# Mutational analysis of a 63-residue minibinder against a flavin reductase-like domain

The target is a flavin reductase-like domain-containing protein from Streptomycetaceae, a family whose members typically bind flavin; the sequence below may be one domain of a longer protein.

Target sequence: MTALTADTATTPVPGEAGVVEPAEFRQAMTRFATCVTVITARAGTRPVGCTATAVFSLTDHPPTLVVSLASHSGTLSAVRAAGTFAVNVLSWQQRDLVDRFSTLPAALRFDQVPHHTVHGAPVLEGTVTAVVCRVADCVPLDDHVLVSGRVLHTLTHDGATPLVHFARRPSTLEFPV

Every structure and every binding outcome reported here is inferred by computation, and none is measured.

The binder is a small helical protein, and it is the first parent sequence.

Starting binder sequence: GKITRADVDAVLAELRADPNMTRADVVAKFLAIAKRKGVKDGKLSEEDDLDLADSLEEVFASR

Backbone model:
């Protein structure tokens, strides 16, 4: 999830049971420091992927994570059809991939982006970690689908610095000395 | 903002007119459009995305 422009809301919508305006919500969400990921899957022979921040560890019995994808996402369609996907936790050096995997047409997203295949899922090179999953469950929730994934494989690159999104800007972690 | 079919057509026309334009140049042009228009999601319809992919292969295969 990318930081959004300034809030322009003027009046709450009473029919929504006191729910804040979307702009106020987006403003607050910019303060959730988060790793930036790219969710990748294969649509037939073609790799697909999208930027995502709604990823979390569910349980380790068995090892399972959850990603949230929009119901009409082309990436979601590929994840469901292929039955496998990868969660690619981006490094700071990969900060340019955020816009590539969110704002480009799907046909262009993987152009000149190094990747290889693990369990049928595209895995990006140069990540902090990549987590390859088999789809376990898909739970529709409002205009999104929560996808639980059984972790089949992990790749972790020691020394890679994470891409962190906070306060509408890309950042990284500074380790105390 | 959204990447429209008109945006796609304009970039493809530019690509067809410039034999030195690379795949990286195409990506850069779409990123610039997205930045200018404040695009949050660059998803095209499935048909438009396939048309774009086919057009790119057609042009670059001929070079």
């Amino acid at each position: 999830m990318t930081a959004l422009t300034a809030d322009t809301a003027t009046t709450p919508v009473p029919g929504e049971a006191g729910v804040v305006e979307p702009a106020e919500f987006r403003q607050a969400m910019t303060r959730f420091a988060t790793c930036v990921t790219v969710i990748t899957a294969r649509a037939g022979t073609r790799p697909v992927g999208c930027t995502a921040t709604a990823v979390f560890s569910l349980t380790d019995h068995p090892p399972t994570l959850v990603v949230s994808l929009a119901s009409h996402s082309g990436t979601l369609s590929a994840v469901r059809a292929a039955g496998t996907f990868a969660v690619n936790v981006l490094s700071w050096q990969q900060r340019d991939l955020v816009d590539r995997f969110s704002t480009l047409p799907a046909a262009l997203r993987f152009d000149q982006v190094p990747h290889h295949t693990v369990h049928g899922a595209p895995v990006l090179e140069g990540t902090v970690t990549a987590v390859v999953c088999r789809v376990a469950d898909c739970v529709p929730l409002d205009d999104h689908v929560l996808v639980s994934g059984r972790v089949l494989h992990t790749l972790t690159h020691d020394g890679a610095t994470p891409l962190v999104h906070f306060a509408r800007r890309p950042s990284t972690l500074e380790f105390p000395v | 903002g959204k990447i429209t079919r008109a945006d796609v057509d304009a970039v493809l026309a530019e690509l067809r007119a410039d034999p030195n334009m690379t795949r990286a140049d195409v990506v850069a042009k779409f990123l610039a459009i997205a930045k200018r228009k404040g695009v949050k999601d660059g998803k095209l319809s499935e048909e438009d995305d396939l048309d774009l992919a086919d057009s790119l292969e057609e042009v670059f295969a001929s070079r």

The modelled site on the target centres on a helical stretch, S102 to R109, with D111 and Q112 just beyond it and R46 and H72 nearby. It mixes greasy side chains (L104, P105, A106, A107, L108) with charged ones (R46, R100, R109, D111). Binder helix 2 supplies R23, which forms a salt bridge with target D111, and V26, V27, F30 and L31, which cover L104, P105 and L108. In the loop that follows, G42 bonds backbone to backbone with S102, K43 hydrogen-bonds to the backbone of H72, and L44 rests against P105. On helix 3, the side chain of D49 hydrogen-bonds to the backbone of A106 and A107, while L52 and L56 add hydrophobic contact.

## 1. K40Y

In our computational screen, K40Y is predicted to weaken binding by a large margin, so the parent sequence stands. Position 40 lies in the loop after helix 2, where the lysine only grazes target S102 and T103. The tyrosine grazes the same two residues, so the contacts do not explain the size of the drop. The mutation does replace a positive charge with a neutral aromatic ring, which may matter here.

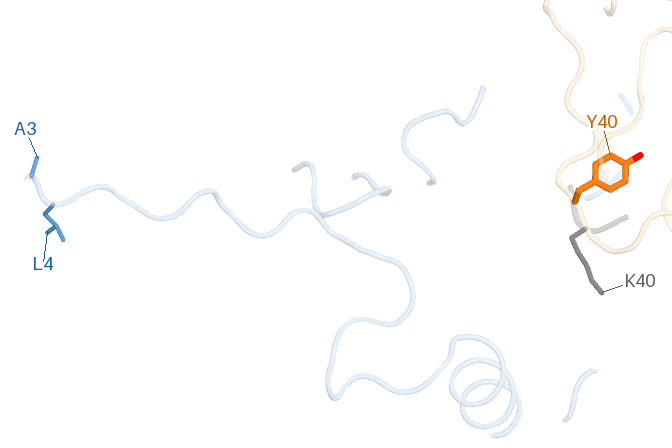
Close-up of K40Y, with the old side chain in gray, the new one in orange and target residues A3 and L4 in blue. These views use one predicted model apiece and draw its polar contacts as dashes; the text goes by what most predictions agree on, which may be fewer bonds.

## 2. D49V

After D49V, the binder is predicted to hold on to the target far more loosely than the parent sequence does, and the mutation is not kept. In helix 3, D49 touches target A106 and A107 and hydrogen-bonds to their backbone. V49 still touches both alanines, but a hydrocarbon side chain cannot make those hydrogen bonds. Their loss is the likely reason for the decline, although V27 also gives up its contact with L108.

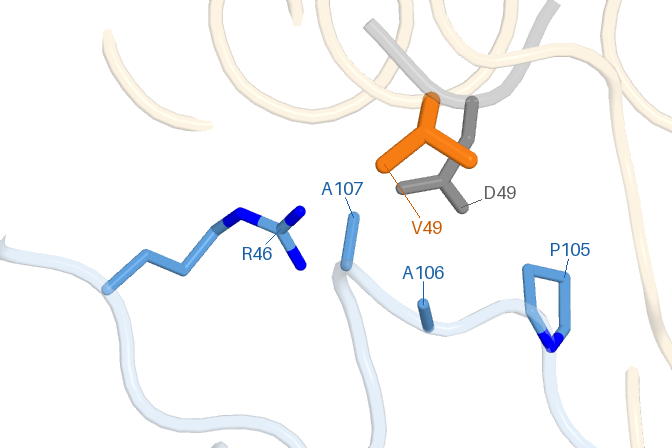
Close-up of D49V beside target residues R46, P105, A106 and A107.

## 3. R23Y

Predicted annotation for R23Y: affinity-reducing, and plainly so; R23 remains in the parent sequence. This helix 2 residue lies against target D111 and forms a salt bridge with it. Y23 keeps contact with D111 and adds L108, but it carries no positive charge to pair with the aspartate. That lost pairing probably costs more than the added contact returns. V26 also loses its place on L108.

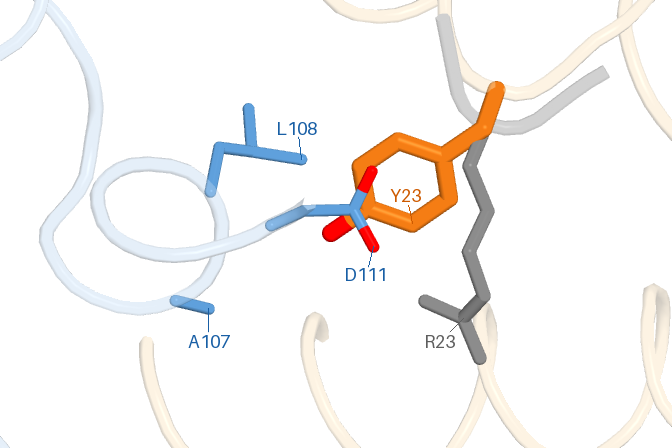
Close-up of R23Y beside target residues A107, L108 and D111.

## 4. V27I, D41P and L52I

With V27I, D41P and L52I combined, the predicted affinity of the binder for the target falls steeply, and the parent sequence is unchanged. Before mutation, V27 in helix 2 covers target L108, D41 in the loop grazes S102 and R109, and L52 in helix 3 touches P105, A107 and L108. The model does not place the three new side chains reliably, so no new contacts can be read. The drop belongs to the set, and no single mutation can be blamed.

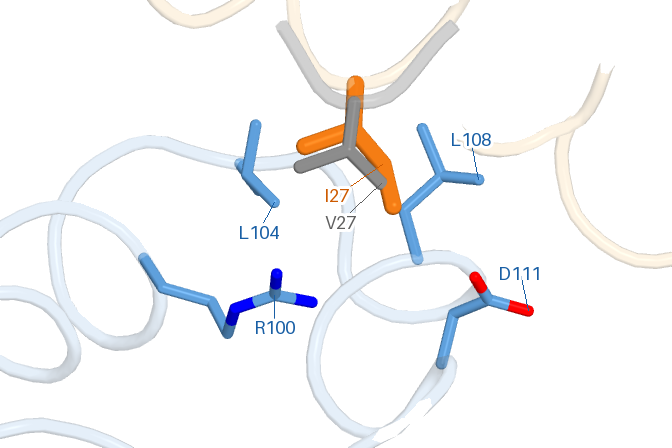
Close-up of V27I, one of three mutations in this mutant, beside target residues R100, L104, L108 and D111.

## 5. A34L, K43L and L52M

Should A34L, K43L and L52M be made together, recognition of the target is predicted to deteriorate sharply; none is carried forward. A34 in helix 2 grazes target T103, the loop residue K43 hydrogen-bonds to the backbone of H72, and L52 in helix 3 covers P105, A107 and L108. The modelled position of the mutant is again too uncertain to interpret. A leucine at position 43 cannot replace the lysine's hydrogen bond, but how much that contributes cannot be separated from the other two changes.

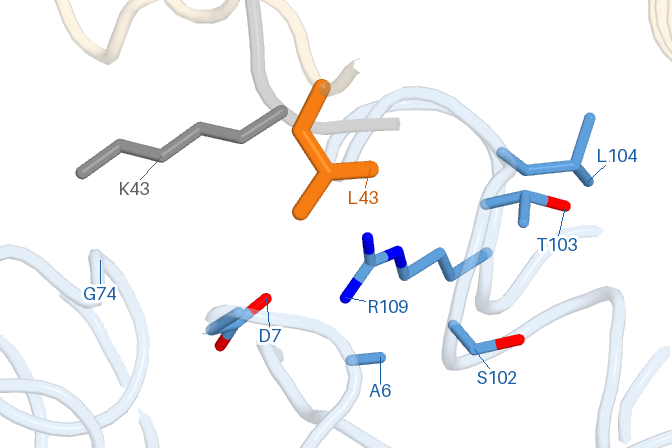
Close-up of K43L, one of three mutations in this mutant, beside target residues A6, D7, G74, S102, T103, L104 and R109.

## 6. A53I

Model output for A53I: predicted binding to the target is essentially unaltered, and the parent sequence keeps A53. This helix 3 alanine only grazes target R46 and A107. The larger isoleucine makes firm contact with both, yet D49, on the same helix, loses its contacts with A106 and A107. The gain and the loss may roughly cancel.

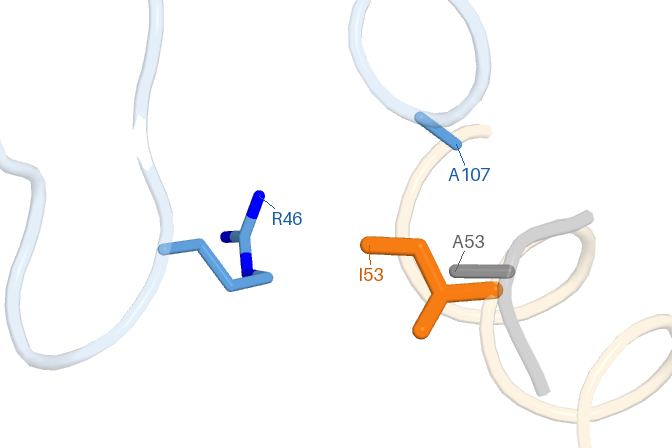
Close-up of A53I beside target residues R46 and A107.

## 7. K40R

In our computational screen, K40R is predicted to leave binding about where it was, and K40 is retained. The loop lysine grazes target S102 and T103; the arginine instead comes near target R26, which has the same charge. That proximity looks unfavorable, but no clear penalty appears. Set beside K40Y, the result suggests that a positive side chain is tolerated at position 40 better than a neutral aromatic one.

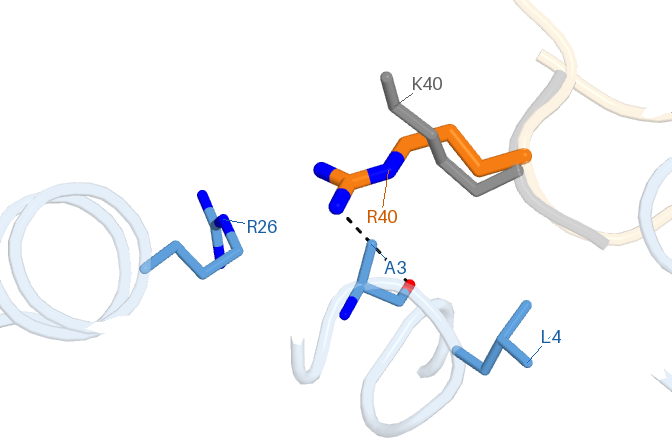
Close-up of K40R beside target residues A3, L4 and R26.

## 8. V26A

After V26A, the binder is predicted to hold on to the target more loosely than the parent sequence does, and V26 stays. In helix 2, the valine lies against target L108. The smaller alanine has no steady contact with the target, and D49 also loses its contact with A107. The simplest inference is that alanine leaves too little hydrophobic surface to cover L108.

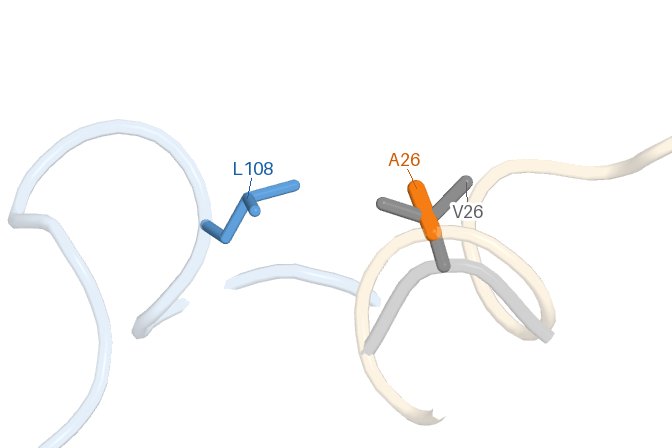
Close-up of V26A beside target residue L108.

## 9. A53W

Predicted annotation for A53W: affinity-enhancing, a plain gain, and the mutant becomes the new parent sequence. A53 in helix 3 only grazes target R46 and A107, whereas W53 makes firm contact with both. D49 gains a salt bridge with R46, while V27 gives up its contact with L108. Isoleucine reaches the same two target residues without a predicted gain, so contact alone is not the whole answer. The broad aromatic surface of tryptophan, together with the new D49 salt bridge, may make the difference.

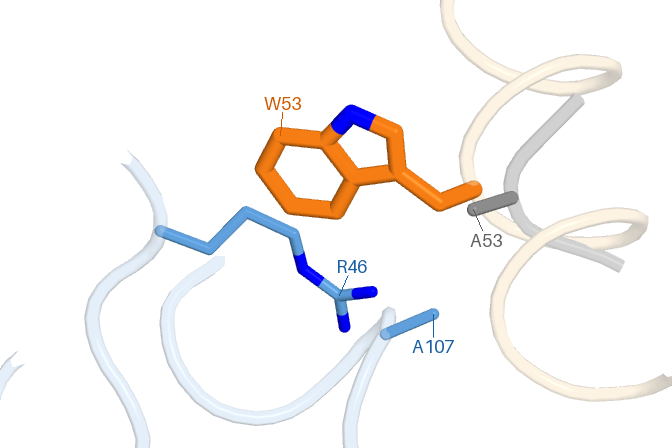
Close-up of A53W beside target residues R46 and A107.

## 10. R23Y in the A53W parent

With R23Y, now tested alongside W53, the predicted affinity of the binder for the target falls by a large margin, and the parent sequence keeps R23. The arginine pairs with target D111 through a salt bridge. Y23 touches L108 and D111, and its side chain hydrogen-bonds to the backbone of A107; V27 also regains L108. Against these gains stand the lost salt bridge and the lost contact between D49 and A107. As in the earlier background, tyrosine's extra contacts do not appear to make up for the missing charge pairing.

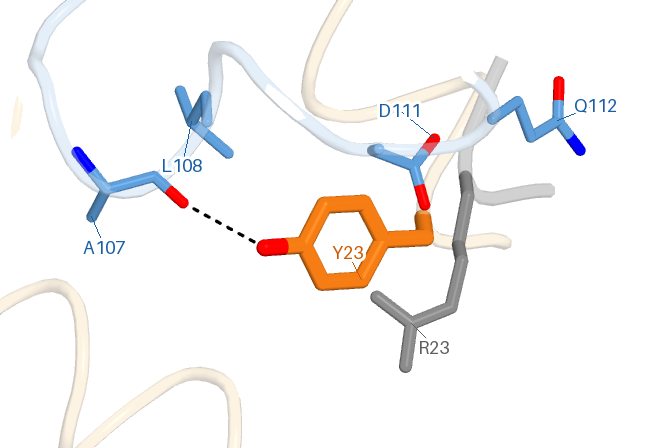
Close-up of R23Y in the W53-containing binder, beside target residues A107, L108, D111 and Q112.

## 11. R23H

Should R23H be made, recognition of the target is predicted to improve plainly, and H23 enters the parent sequence. The salt bridge between R23 and target D111 gives way to a hydrogen bond between H23 and D111, and the histidine also touches Q112. Elsewhere, V27 reaches R100, and the backbone bond of G42 shifts from S102 to T103. A compact, polar ring may suit this spot better than either a long arginine or a bulkier tyrosine, though the surrounding shifts could also contribute.

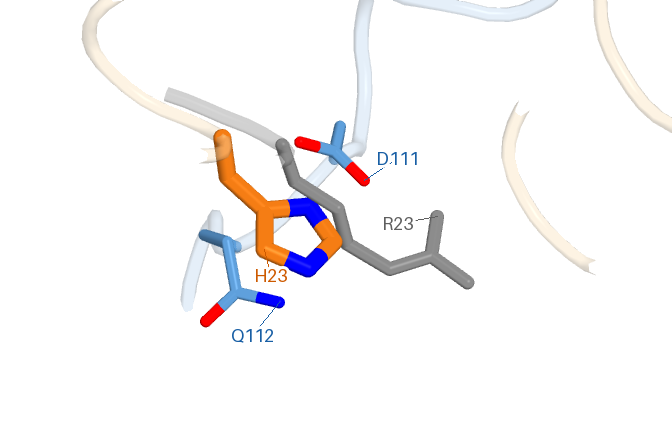
Close-up of R23H beside target residues D111 and Q112.

## 12. G42A

Model output for G42A: predicted binding to the target is severely impaired, and the parent sequence keeps G42. This loop glycine bonds backbone to backbone with target T103. A42 touches T103 but loses that bond, while V26 regains contact with L108. Even one added methyl group may be too much where the two backbones meet this closely.

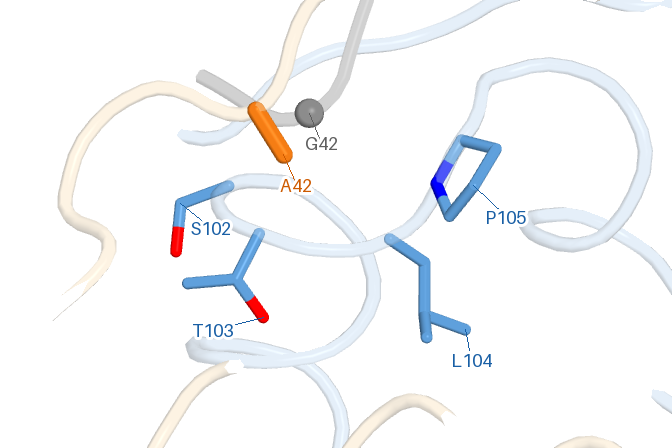
Close-up of G42A beside target residues S102, T103, L104 and P105.

## 13. V27I, R36A and D54N

In our computational screen, V27I, R36A and D54N together are predicted to strengthen binding plainly, and all three join the parent sequence. In helix 2, V27 touches target R100; I27 touches R100, L104 and L108. R36 in helix 2 and D54 in helix 3 have no steady target contact before or after mutation. I3 and F30 also reach L104, while L56 leaves L108. The larger hydrophobic side chain at position 27 is a reasonable source of the gain, but the three changes are not tested apart.

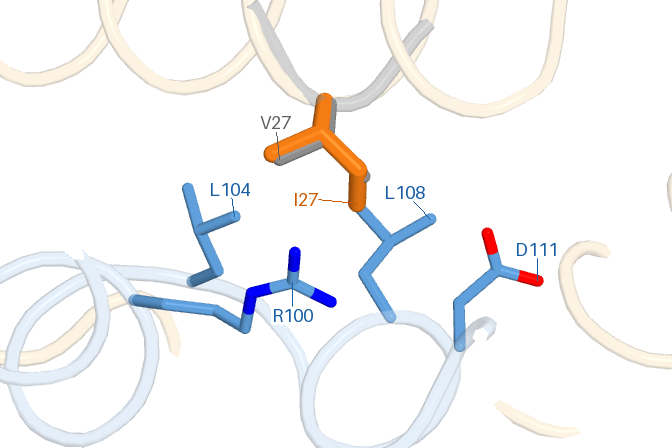
Close-up of V27I, one of three mutations in this mutant, beside target residues R100, L104, L108 and D111.

## 14. H23R

After H23R, the binder is predicted to hold on to the target more loosely than the parent sequence does, so H23 stays. Arginine restores the salt bridge with target D111 and still touches D111 and Q112, but F30 loses its contact with L104. A formal charge pair is therefore not enough to match histidine here. The lost F30 contact may contribute, and the local contacts alone do not settle the matter.

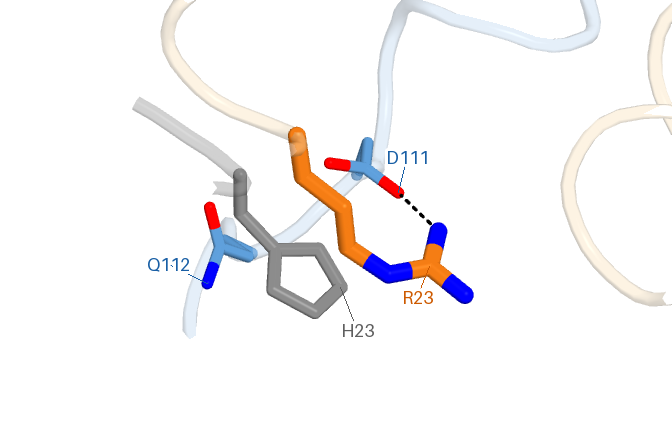
Close-up of H23R beside target residues D111 and Q112.

## 15. D49M

Predicted annotation for D49M: affinity-reducing, a plain loss, and D49 remains in the parent sequence. In helix 3, the aspartate forms a salt bridge with target R46 and hydrogen-bonds to the backbone of A106 and A107. M49 touches P105, A106 and A107 but can do neither polar job. I3 also loses L104, and D41 loses its salt bridge with R109. As with valine, hydrophobic contact does not seem to replace the aspartate's polar bonds.

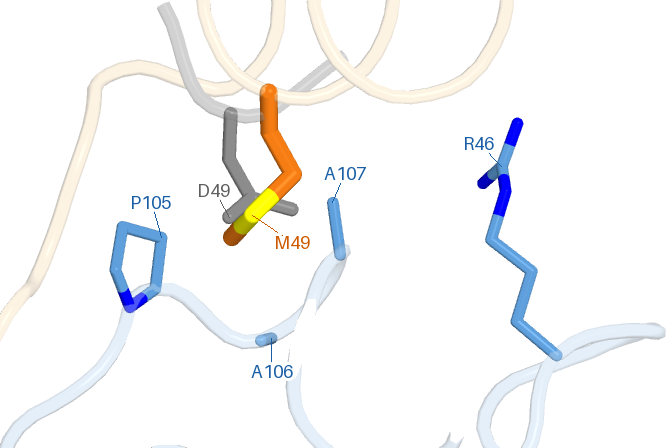
Close-up of D49M beside target residues R46, P105, A106 and A107.

## 16. F30D

With F30D, the predicted affinity of the binder for the target falls plainly, and the parent sequence keeps F30. The helix 2 phenylalanine covers target L104 and L108; D30 touches only L108. V39 gains T103 and L56 regains L108, without rescuing the prediction. A small, charged side chain is probably a poor partner for two leucines.

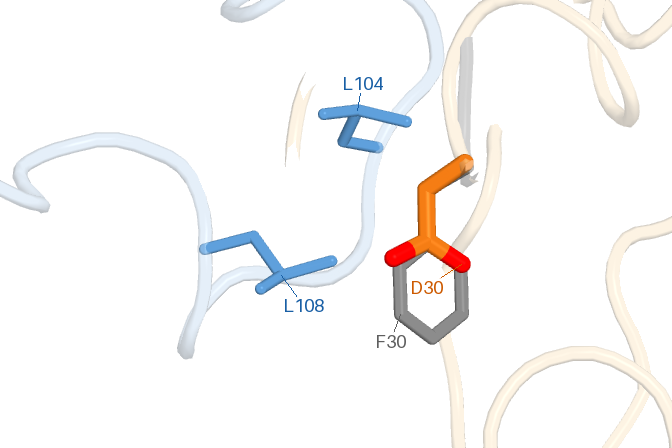
Close-up of F30D beside target residues L104 and L108.

## 17. L44P

Should L44P be made, recognition of the target is predicted to deteriorate greatly, and L44 is retained. Both the loop leucine and its proline replacement touch target P105, so the direct contact does not explain the drop. I3 and F30 lose L104, while V39 gains T103 and L56 gains L108. Proline's rigidity may disturb the loop, but the contacts do not prove it.

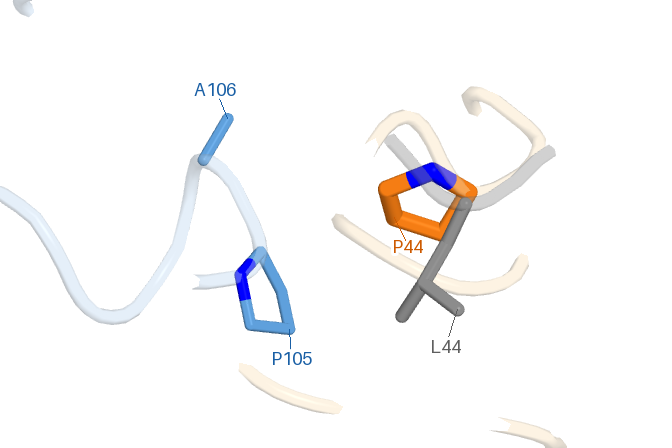
Close-up of L44P beside target residues P105 and A106.

## 18. H23K

Model output for H23K: predicted binding to the target is badly impaired, and H23 stays in the parent sequence. K23 forms a salt bridge with target D111 but loses Q112. V26 gains L108, I27 gains D111 and F30 gains P105; in exchange, I3 and F30 lose L104, and G42 loses its backbone bond with T103. As with arginine, a positive charge facing D111 does not match histidine, and the wider losses probably add to the cost.

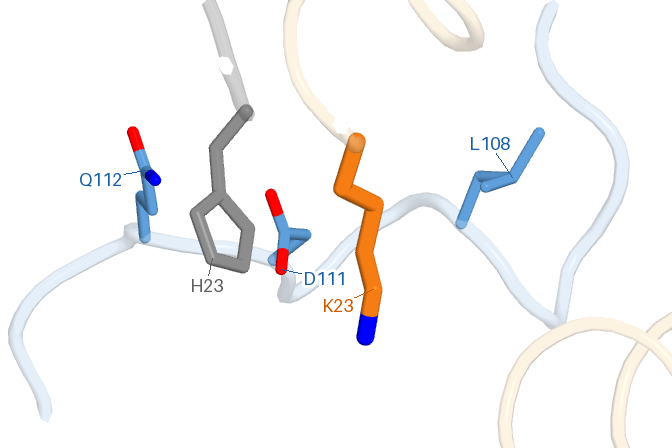
Close-up of H23K beside target residues L108, D111 and Q112.

## 19. L44E

In our computational screen, L44E is predicted to weaken binding by a large margin, and the parent sequence is unchanged. L44 rests against target P105, whereas E44 lies against G74 and A106. V39 gains T103 and G42 bonds with the backbone of S102, but I3 and F30 lose L104, and D41 loses its salt bridge with R109. A charged side chain is likely a poor substitute for leucine beside a proline.

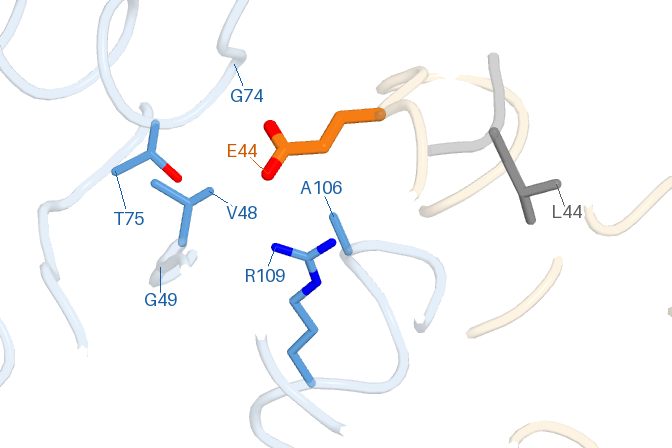
Close-up of L44E, with the old binder laid onto the new pose, beside target residues V48, G49, G74, T75, A106 and R109.

## Final design

The best design overall is the mutant carrying R23H, V27I, R36A, A53W and D54N, predicted to bind far better than the starting binder.

Final binder sequence: GKITRADVDAVLAELRADPNMTHADVIAKFLAIAKAKGVKDGKLSEEDDLDLWNSLEEVFASR

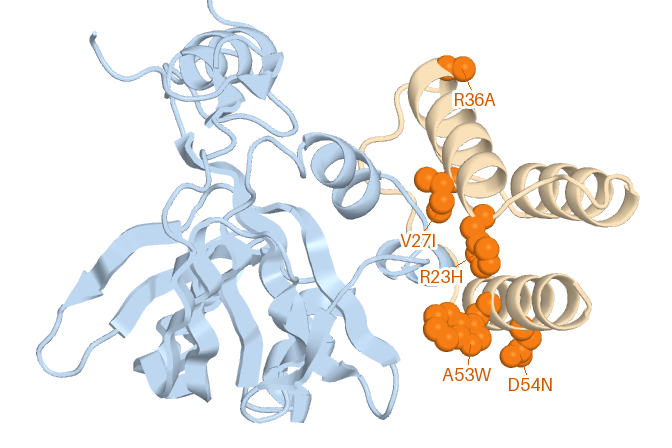
The whole final complex, with the target in pale blue, the binder in pale orange and the side chains that differ from the start as orange spheres.

## What this target wants from a binder

The predictions favor a hydrophobic face on helix 2 against target L104 and L108. F30 is better kept than exchanged for aspartate, and V26 is better kept than cut to alanine in the starting design. Isoleucine at position 27 is promising but unproven: it appears once in a losing set and once in a winning one.

At position 23, facing D111 and Q112, the predictions favor histidine over arginine, lysine and tyrosine. Neither a salt bridge nor extra contact is sufficient there. At position 49, they favor an aspartate that can bond to the backbone of A106 and A107 and pair with R46; valine and methionine both fall short. At position 53, a broad tryptophan against R46 and A107 is favored, while isoleucine brings no clear change.

The connecting loop tolerates little. The predictions favor glycine at position 42 and leucine at position 44, and they disfavor tyrosine at position 40, where arginine is about as good as lysine. Changes at positions 34, 41, 43 and 52 are tested only in losing groups, so their separate effects remain unknown, as do those of R36A and D54N within the winning group.

Overall, the predictions favor hydrophobic cover over the leucines, precise polar partners at the edges and an undisturbed loop. They advise against trading a polar bond for mere contact, or placing charge where the target offers a greasy surface.